Designing a nanobody against a BON domain-containing protein

The target was a BON domain-containing protein from Pirellulaceae, and the sequence used may be just one domain of it. The site was a largely hydrophobic helical surface, together with an adjoining loop and the edge of a sheet.

Target sequence: MIPNPTIDDICRKIETSVQRVASITELRCTNEDGKFVLHGRASSREEALLAGVAARLVPGVQTISSELKVSRS

Starting nanobody: QVQLQQSGGGLVQAGGSLRLSCAASGRTSSIHSNGWFRQAPGKEREFVGGIIVLNGYTTYADSVRGRFTISRDDAKATVYLQMNSLKPEDTAVYYCATGRVSPSGGRYIFTWIWGQGTQVTVSS

Computed backbone of the complex, before any changes:
């Protein structure tokens, strides 16, 4: 039987997974009304997408919401 | 819309190999990632491995690392799971999945679209 990790533990795993594949400035994972949400800034739309897909690869996370902003100019 | 069709499962002796296939159809250009999961009777579905289409990055659960390999044929929109050195504890229903990205209330929601599942049985 696998222990139920805390929300903070899952958010740490999400942030680690994202940082392995994407460079997101001020990356933060929160849990809002039972849903995990990514915050931060990505350098491109492709990198923001990559971050979201990497977050979804964390075991136990069925859905992830993303508020990443793209800040390339 | 994306539809997934799995194939390649079956019965195999311990030490043997199988290759699972998961072919996507429909709006396949919207596929950003593929995942493989498995579920044994009475257990929770567990992550086996995944691939990110954009950069080809793969990752695997520790229990299968070095034995299973994920690859993808982009022209066919098909992802594969090559399973080598199979053990009885690999017995499970295997599910492929593709990522779905949908807008909702100023956010983008990342979910999974699941294949139908295929049984893999590894006998001793």
């Amino acid at each position: 039987m696998i222990p139920n990790p805390t929300i903070d533990d899952i958010c740490r795993k999400i942030e680690t997974s994202v940082q392995r594949v994407a460079s997101i400035t001020e990356l933060r994972c929160t849990n809002e009304d039972g849903k995990f949400v990514l915050h931060g800034r990505a350098s491109s739309r492709e990198e923001a997408l990559l971050a979201g897909v990497a977050a979804r690869l964390v075991p136990g996370v069925q859905t992830i919401s993303s508020e990443l902003k793209v800040s390339r100019s | 819309q994306v539809q997934l069709q799995q194939s390649g499962g079956g019965l195999v002796q311990a030490g043997g190999s199988l290759r699972l296939s998961c072919a996507a159809s429909g709006r396949t250009s919207s596929i950003h990632s593929n995942g493989w999961f498995r579920q044994a009777p009475g257990k929770e579905r567990e992550f086996v491995g995944g691939i990110i289409v954009l950069n080809g990055y793969t990752t695997y659960a520790d229990s299968v690392r070095g034995r299973f390999t994920i690859s993808r044929d982009d022209a066919k929109a098909t992802v594969y799971l090559q399973m080598n050195s199979l053990k009885p504890e690999d017995t499970a229903v295997y599910y492929c999945a593709t990522g779905r990205v949908s807008p909702s209330g100023g956010r983008y929601i990342f979910t999974w679209i699941w294949g139908q599942g295929t049984q893999v049985t590894v006998s001793s």

Nothing was measured in the lab: the structures were predicted, and every effect was judged from a computed score for the interface. Numbering runs sequentially along each chain, not by an antibody scheme. Each mutant was made from, and compared with, the best design so far, called the template. All edits were to the nanobody, whose binding loops are CDR1, CDR2 and CDR3.

The first mutant changed phenylalanine 110 to lysine in CDR3. The ring had lain among the target's Leu49, Gly52, Val53, Arg56, Ile64 and Ser66, with its backbone hydrogen-bonded to that of Ile64. Predicted affinity fell sharply, and the complex could not be modelled with confidence. A positive charge probably suited neither this greasy pocket nor the neighbouring Arg56.

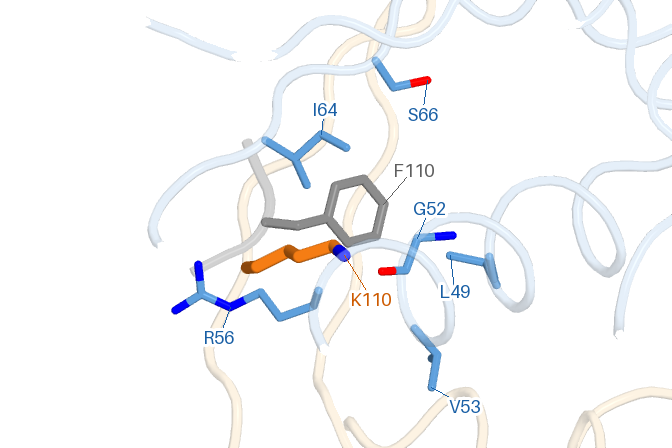
Phenylalanine 110 to lysine, with the old side chain in gray, the new in orange, and target residues including Leu49, Val53, Arg56 and Ile64 in blue. Here and below, any dashes link polar atoms that lie close in one sampled model; some don't hold up in repeat predictions, and the text doesn't count them.

Next came valine 101 to serine, at a CDR3 residue that only grazed the target's Leu49. The mutant scored far below the template and had no reliable pose. So faint a contact hardly explains the loss; valine may have supported the loop's shape.

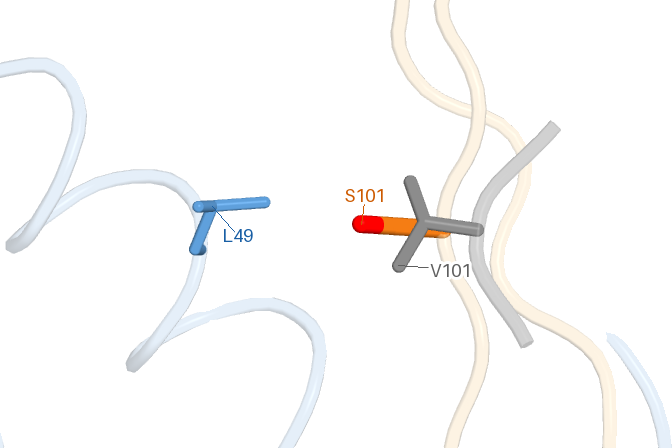
Valine 101 to serine, beside the target's Leu49.

Arginine 107 to serine was paired with threonine 111 to valine, both in CDR3. The arginine had formed salt bridges with the target's Glu32 and Glu67 and rested on Val37, while the threonine lay against Thr63. The pair ranked lower, with an uncertain pose. Serine cannot make those salt bridges, but either edit could have been responsible.

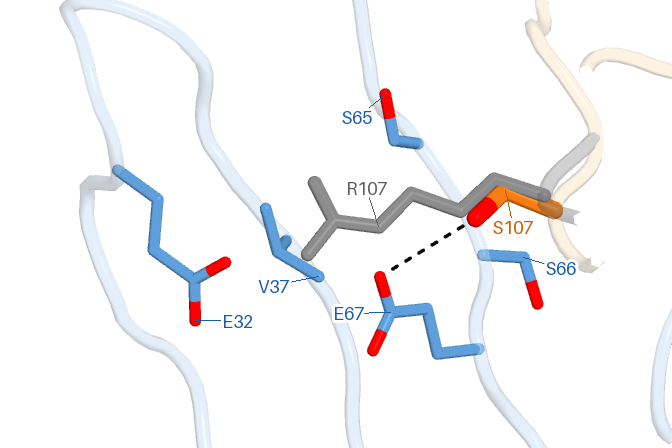
Arginine 107 to serine, with the target's Glu32, Val37 and Glu67.

Threonine 111 to valine was then tried alone, again at the contact with the target's Thr63. Predicted binding was weaker, and no convincing complex emerged. Valine has nearly the same shape as threonine, so the hydroxyl probably mattered. This edit alone could account for the previous loss, leaving the value of Arg107 unsettled.

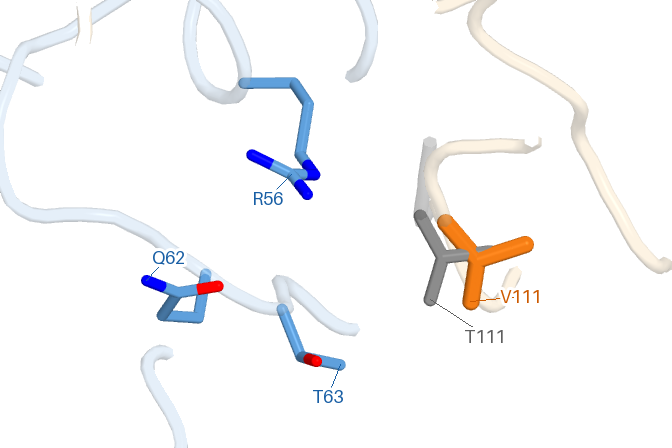
Threonine 111 to valine, near the target's Arg56, Gln62 and Thr63.

Another mutant combined serine 33 to isoleucine in CDR1 with threonine 59 to proline in CDR2. The old residues had just brushed the target's Val53 and Leu57, respectively. It ranked much lower and could not be placed confidently. Isoleucine may have crowded the interface, or proline, which lacks a backbone hydrogen-bond donor, may have disturbed the nanobody's strand.

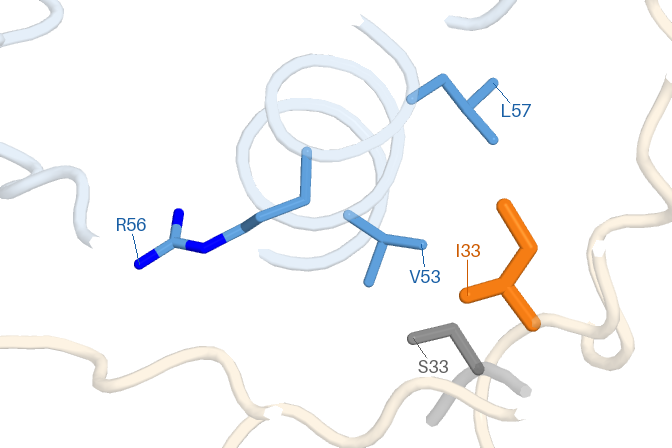
Serine 33 to isoleucine, facing the target's Val53, Arg56 and Leu57.

Glycine 99 to tyrosine and isoleucine 109 to phenylalanine came together in CDR3. The glycine had no consistent target contact, and the isoleucine leaned on the target's Ser65. Predicted affinity fell steeply, leaving no dependable pose. There may have been too little room for one or both rings.

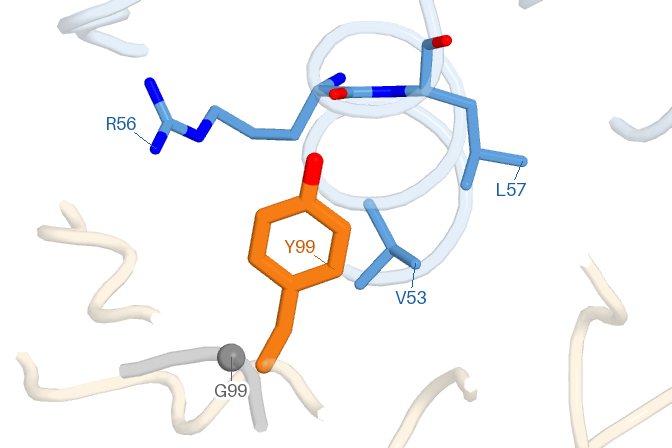
Glycine 99 to tyrosine, with the target's Val53, Arg56 and Leu57.

Isoleucine 109 to histidine, at the contact with the target's Ser65, was combined with phenylalanine 110 to lysine in the pocket. The mutant scored far below the template, again without a credible complex. Lysine had already done this alone, so little could be learned about histidine.

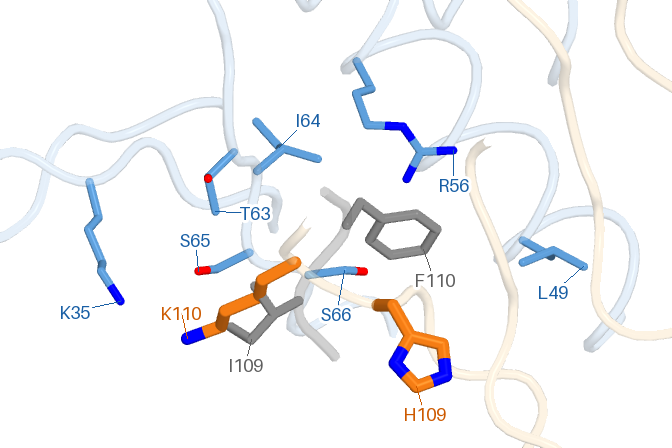
Phenylalanine 110 to lysine and isoleucine 109 to histidine, laid onto the template's pose near the target's Leu49, Arg56, Ile64 and Ser65.

Serine 29 to aspartate in CDR1 accompanied tyrosine 108 to leucine in CDR3. The serine had no lasting contact, and the tyrosine paired through its backbone with the target's Ser66. This mutant ranked higher and became the template. Leu108 kept the backbone bond, so the ring appeared dispensable. Asp29 stayed clear of the target, and the nanobody's Tyr57 lost a hydrogen bond to the target's Arg20. These contacts did not explain the gain.

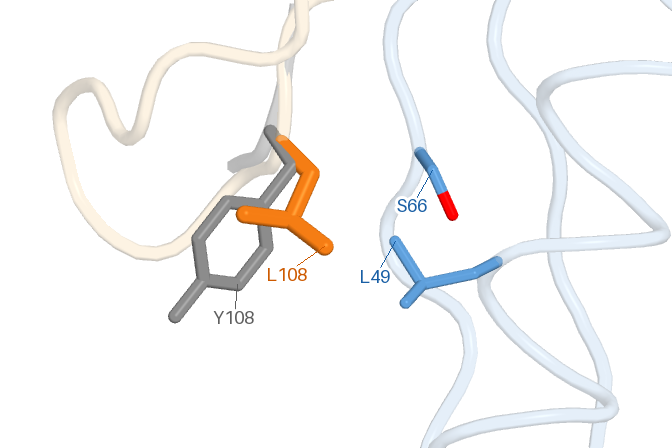
Tyrosine 108 to leucine, with the target's Leu49 and Ser66.

The next edits were leucine 54 to phenylalanine in CDR2 and phenylalanine 110 to leucine. Leu54 had touched the target's Glu46, while Phe110 occupied the pocket. Predicted binding was much weaker, and the pose was unresolved. Leucine may have underfilled the pocket, though the new ring at 54 could also have interfered.

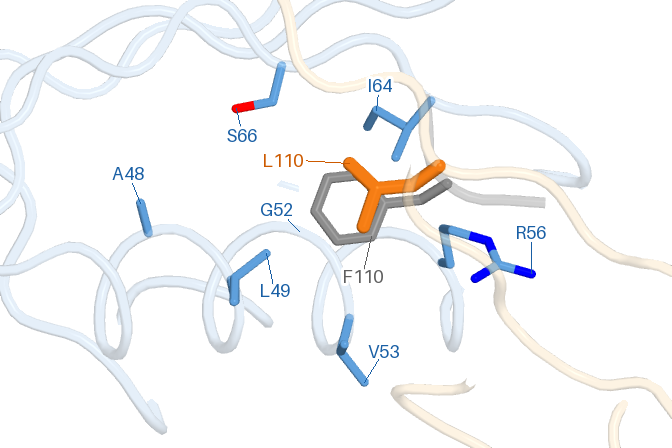
Phenylalanine 110 to leucine, among the target's Leu49, Gly52, Val53, Arg56 and Ile64.

Histidine 32 to glutamine in CDR1 was tested with threonine 59 to serine. In this template the histidine skimmed the target's Leu49 and Val53, and the threonine rested on Leu57. Predicted affinity rose, and both edits were kept. Gln32 made the same light contacts, while Ser59 hydrogen-bonded to the backbone of Leu57, and the nanobody's Tyr57 regained its bond to Arg20. The smaller serine may have brought its hydroxyl closer, although neither edit was tested alone.

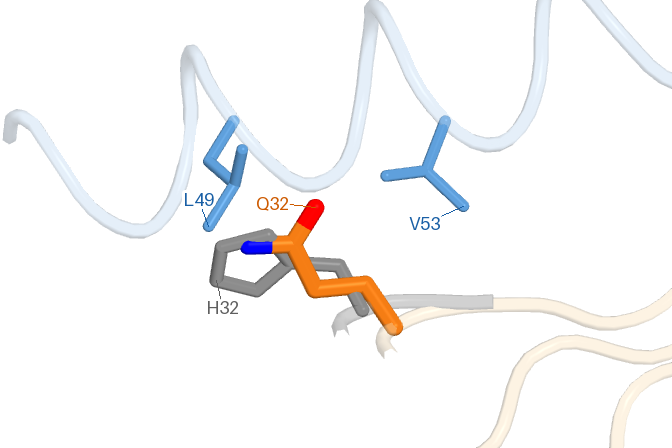
Histidine 32 to glutamine, beside the target's Leu49 and Val53.

Leucine 54 to isoleucine was paired with isoleucine 109 to glutamate. Leu54 by now had no stable contact, and Ile109 still lay on the target's Ser65. The mutant scored above the template and replaced it. Glu109 added a hydrogen bond to Ser65 and a salt bridge to the target's Lys35, whereas Ile54 merely brushed Leu50. The nanobody's Trp112 also gained a bond to the backbone of Gln62, as Trp114 lost touch with that residue. Matching glutamate to polar neighbours was a plausible, though not isolated, source of the gain.

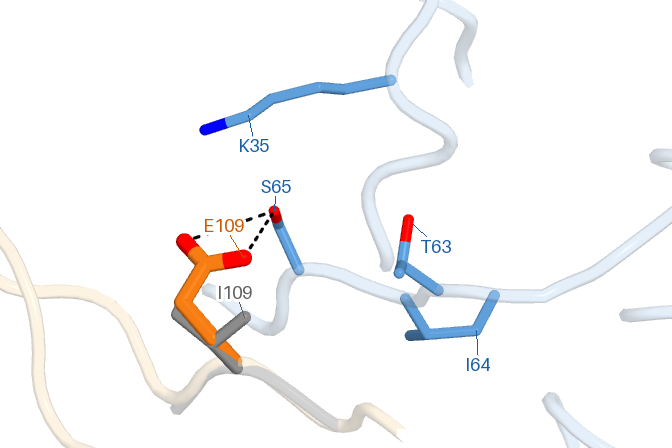
Isoleucine 109 to glutamate, with the target's Lys35 and Ser65.

Serine 59 to threonine then came with glycine 99 to leucine. The serine had bonded to the backbone of the target's Leu57, and the glycine had barely reached Arg56. Predicted affinity fell a long way. Thr59 touched Leu57 without the bond, Leu99 pressed against Val53 and Arg56, and the nanobody's Ser33 lost a hydrogen bond to Arg56. Since earlier templates had tolerated threonine, crowding by leucine seemed the likelier cause, despite its added contacts.

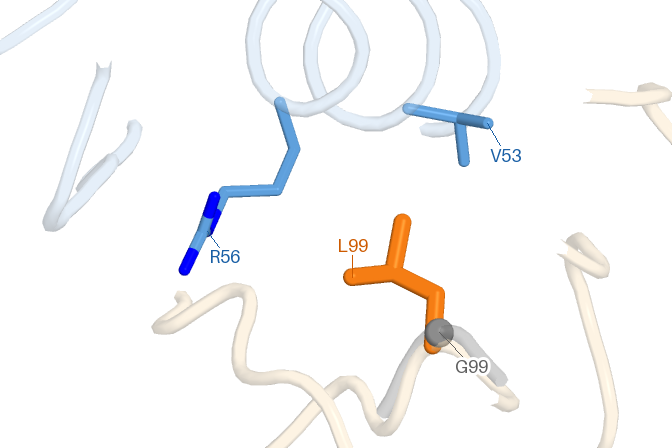
Glycine 99 to leucine, against the target's Val53 and Arg56.

A single edit followed, asparagine 34 to aspartate, at a CDR1 position with no regular target contact. Predicted binding was stronger, and this became the template. Asp34 made no steady contact either, but the nanobody's Ile31 settled onto the target's Glu46, Leu49 and Leu50, while Gln32 eased off Val53. The effect was probably indirect, through a repositioning of CDR1.

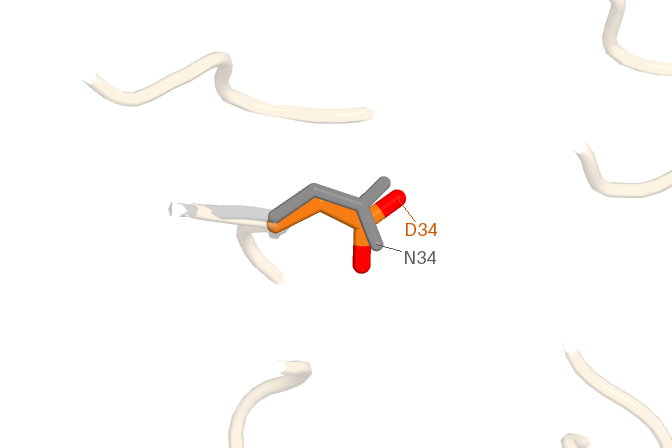
Asparagine 34 to aspartate, with no target residue close enough to be drawn.

Leucine 108 to phenylalanine was combined with phenylalanine 110 to leucine, at the residues whose backbones paired with the target's Ser66 and Ile64. The mutant ranked far lower. Both backbone bonds survived, but Leu110 no longer reached Leu49 or Ser66. Because position 108 had tolerated a ring at the start, an incompletely filled pocket was the more likely explanation.

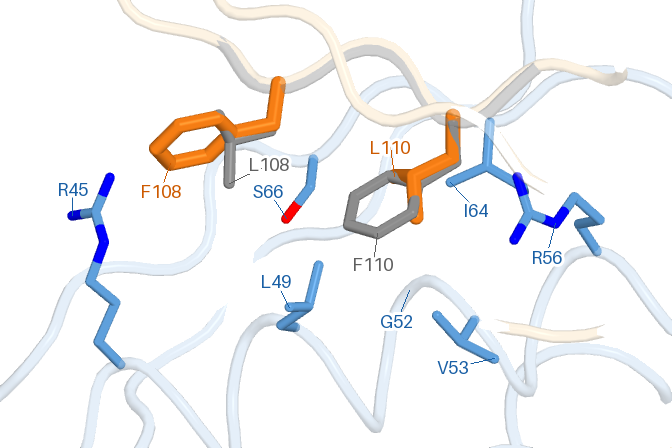
Phenylalanine 110 to leucine and leucine 108 to phenylalanine, near the target's Leu49, Val53, Ile64 and Ser66.

Tyrosine 57 to arginine in CDR2 was tried with glycine 99 to leucine. The tyrosine had hydrogen-bonded to the target's Arg20 and lain against it and Val21; the glycine sat at the fringe of Arg56. Predicted binding was far weaker, with no trustworthy pose. Arginine might have been repelled by Arg20, but Leu99 was already suspect.

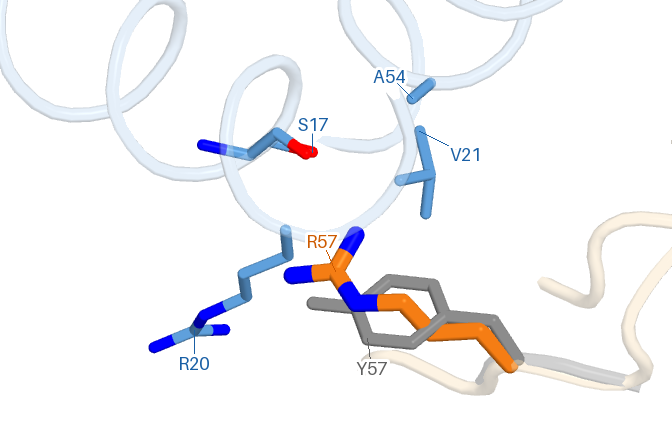
Tyrosine 57 to arginine, laid onto the template's pose beside the target's Arg20 and Val21.

Isoleucine 31 to leucine went with isoleucine 52 to valine in CDR2. Ile31 had covered the target's Glu46, Leu49 and Leu50, and Ile52 had covered Leu50, Val53, Ala54 and Leu57. The mutant scored level with the template and was not kept. Both residues lost Leu50, and Val52 also lost Leu57. New contacts, from the nanobody's Ser33 to Val53 and from Arg100 to Arg56, may have compensated.

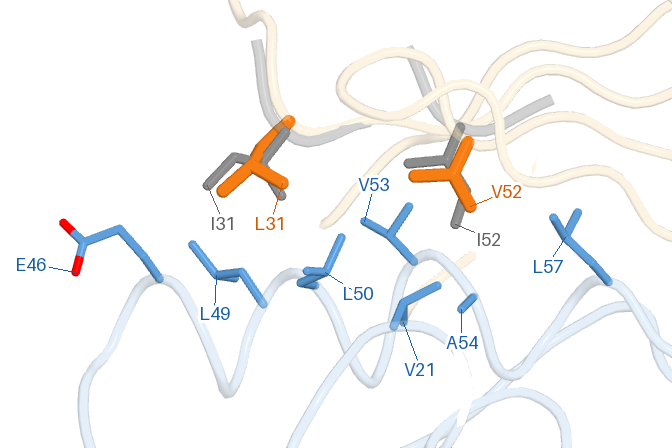
Isoleucine 52 to valine and isoleucine 31 to leucine, over the target's Glu46, Leu49, Leu50, Val53 and Leu57.

Glycine 50 to asparagine and isoleucine 51 to histidine altered adjacent CDR2 residues, each only marginally touching the target's Leu57. Predicted affinity fell heavily, and no firm pose was found. Polar groups may have been unwelcome near that leucine, or the edits may have upset the nanobody's own packing.

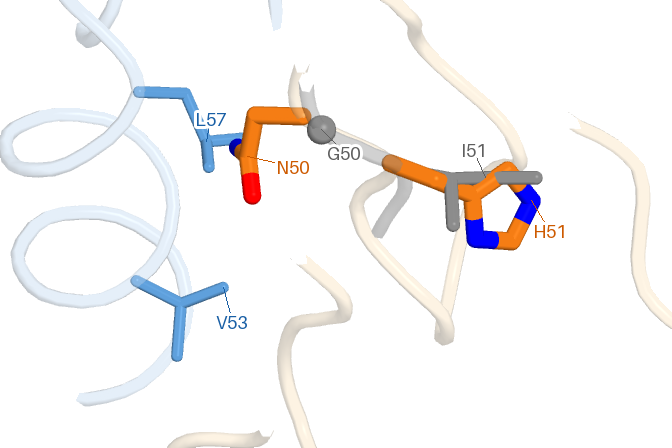
Glycine 50 to asparagine and isoleucine 51 to histidine, laid onto the template's pose near the target's Val53 and Leu57.

Isoleucine 31 to lysine, at the patch formed by the target's Glu46, Leu49 and Leu50, was joined by phenylalanine 110 to tryptophan in the pocket. The mutant scored far below the template. Trp110 kept the same partners as phenylalanine, but Lys31 touched only Glu46, and the nanobody's Ile52 lost Leu50. Either the lost hydrophobic packing or strain from the larger ring could have been to blame.

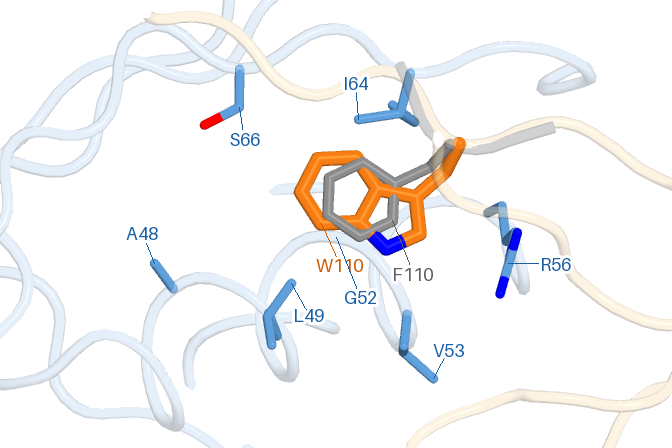
Phenylalanine 110 to tryptophan, among the target's Leu49, Gly52, Val53, Arg56 and Ile64.

Serine 33 to tryptophan was paired with glutamate 109 to tyrosine. The serine had hydrogen-bonded to the target's Arg56 and touched Leu57, and the glutamate had bonded to Ser65. The mutant ranked lower. Trp33 lay on Val53 and Arg56, and Tyr109 on Ser65, but both hydrogen bonds were gone, as was the one from the nanobody's Tyr57 to Arg20. Bulk apparently could not replace well-placed polar groups.

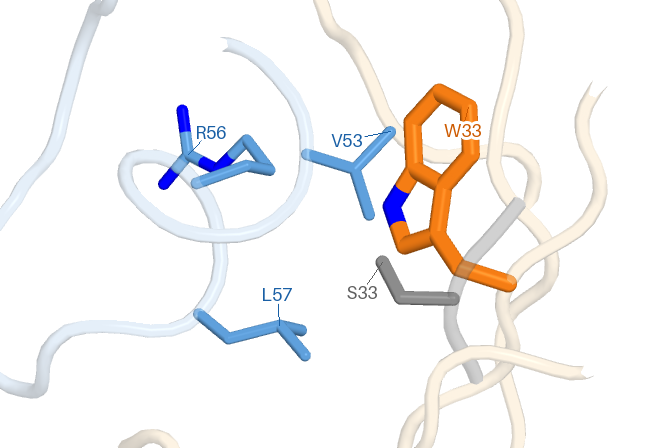
Serine 33 to tryptophan, with the target's Val53, Arg56 and Leu57.

The best design overall was the template that gained Asp34, which also carried Asp29, Gln32, Ile54, Ser59, Leu108 and Glu109. It ranked far higher than the start, and its interface was predicted with confidence.

Final nanobody: QVQLQQSGGGLVQAGGSLRLSCAASGRTDSIQSDGWFRQAPGKEREFVGGIIVINGYTSYADSVRGRFTISRDDAKATVYLQMNSLKPEDTAVYYCATGRVSPSGGRLEFTWIWGQGTQVTVSS

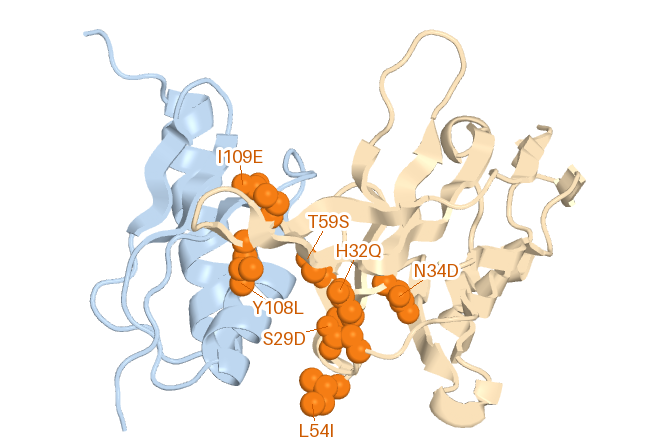
The whole final complex, with the target in pale blue, the nanobody in pale orange and side chains that differ from the start as orange spheres.

The predictions favored a binder whose CDR3 backbone paired with the target's Ile64 and Ser66, with phenylalanine at 110 filling the pocket beside them. Along that stretch they favored leucine at 108, threonine at 111 and glutamate at 109, whose bond to Ser65 persisted although its salt bridge to Lys35 did not. Arg107 faced the target's Glu32 and Glu67, but was never tested alone. The target's helical surface from Leu49 to Leu57 suited hydrophobic side chains at nanobody positions 31, 47, 52 and 112, with some latitude at 31 and 52. Around it, the nanobody's Gln32 and Ser33 bonded to Arg56, Ser59 to the backbone of Leu57, and Tyr57 to Arg20, while Asp34 seemed to help indirectly.

The predictions argued against lysine at 110, serine at 101 and valine at 111, each of which ranked lower alone. With less certainty, because the edits came in pairs, they also disfavored leucine or tryptophan at 110, bulk at 33 or 99, rings at 109, proline at 59, polar replacements at 50 and 51, and positive charge at 31 or 57.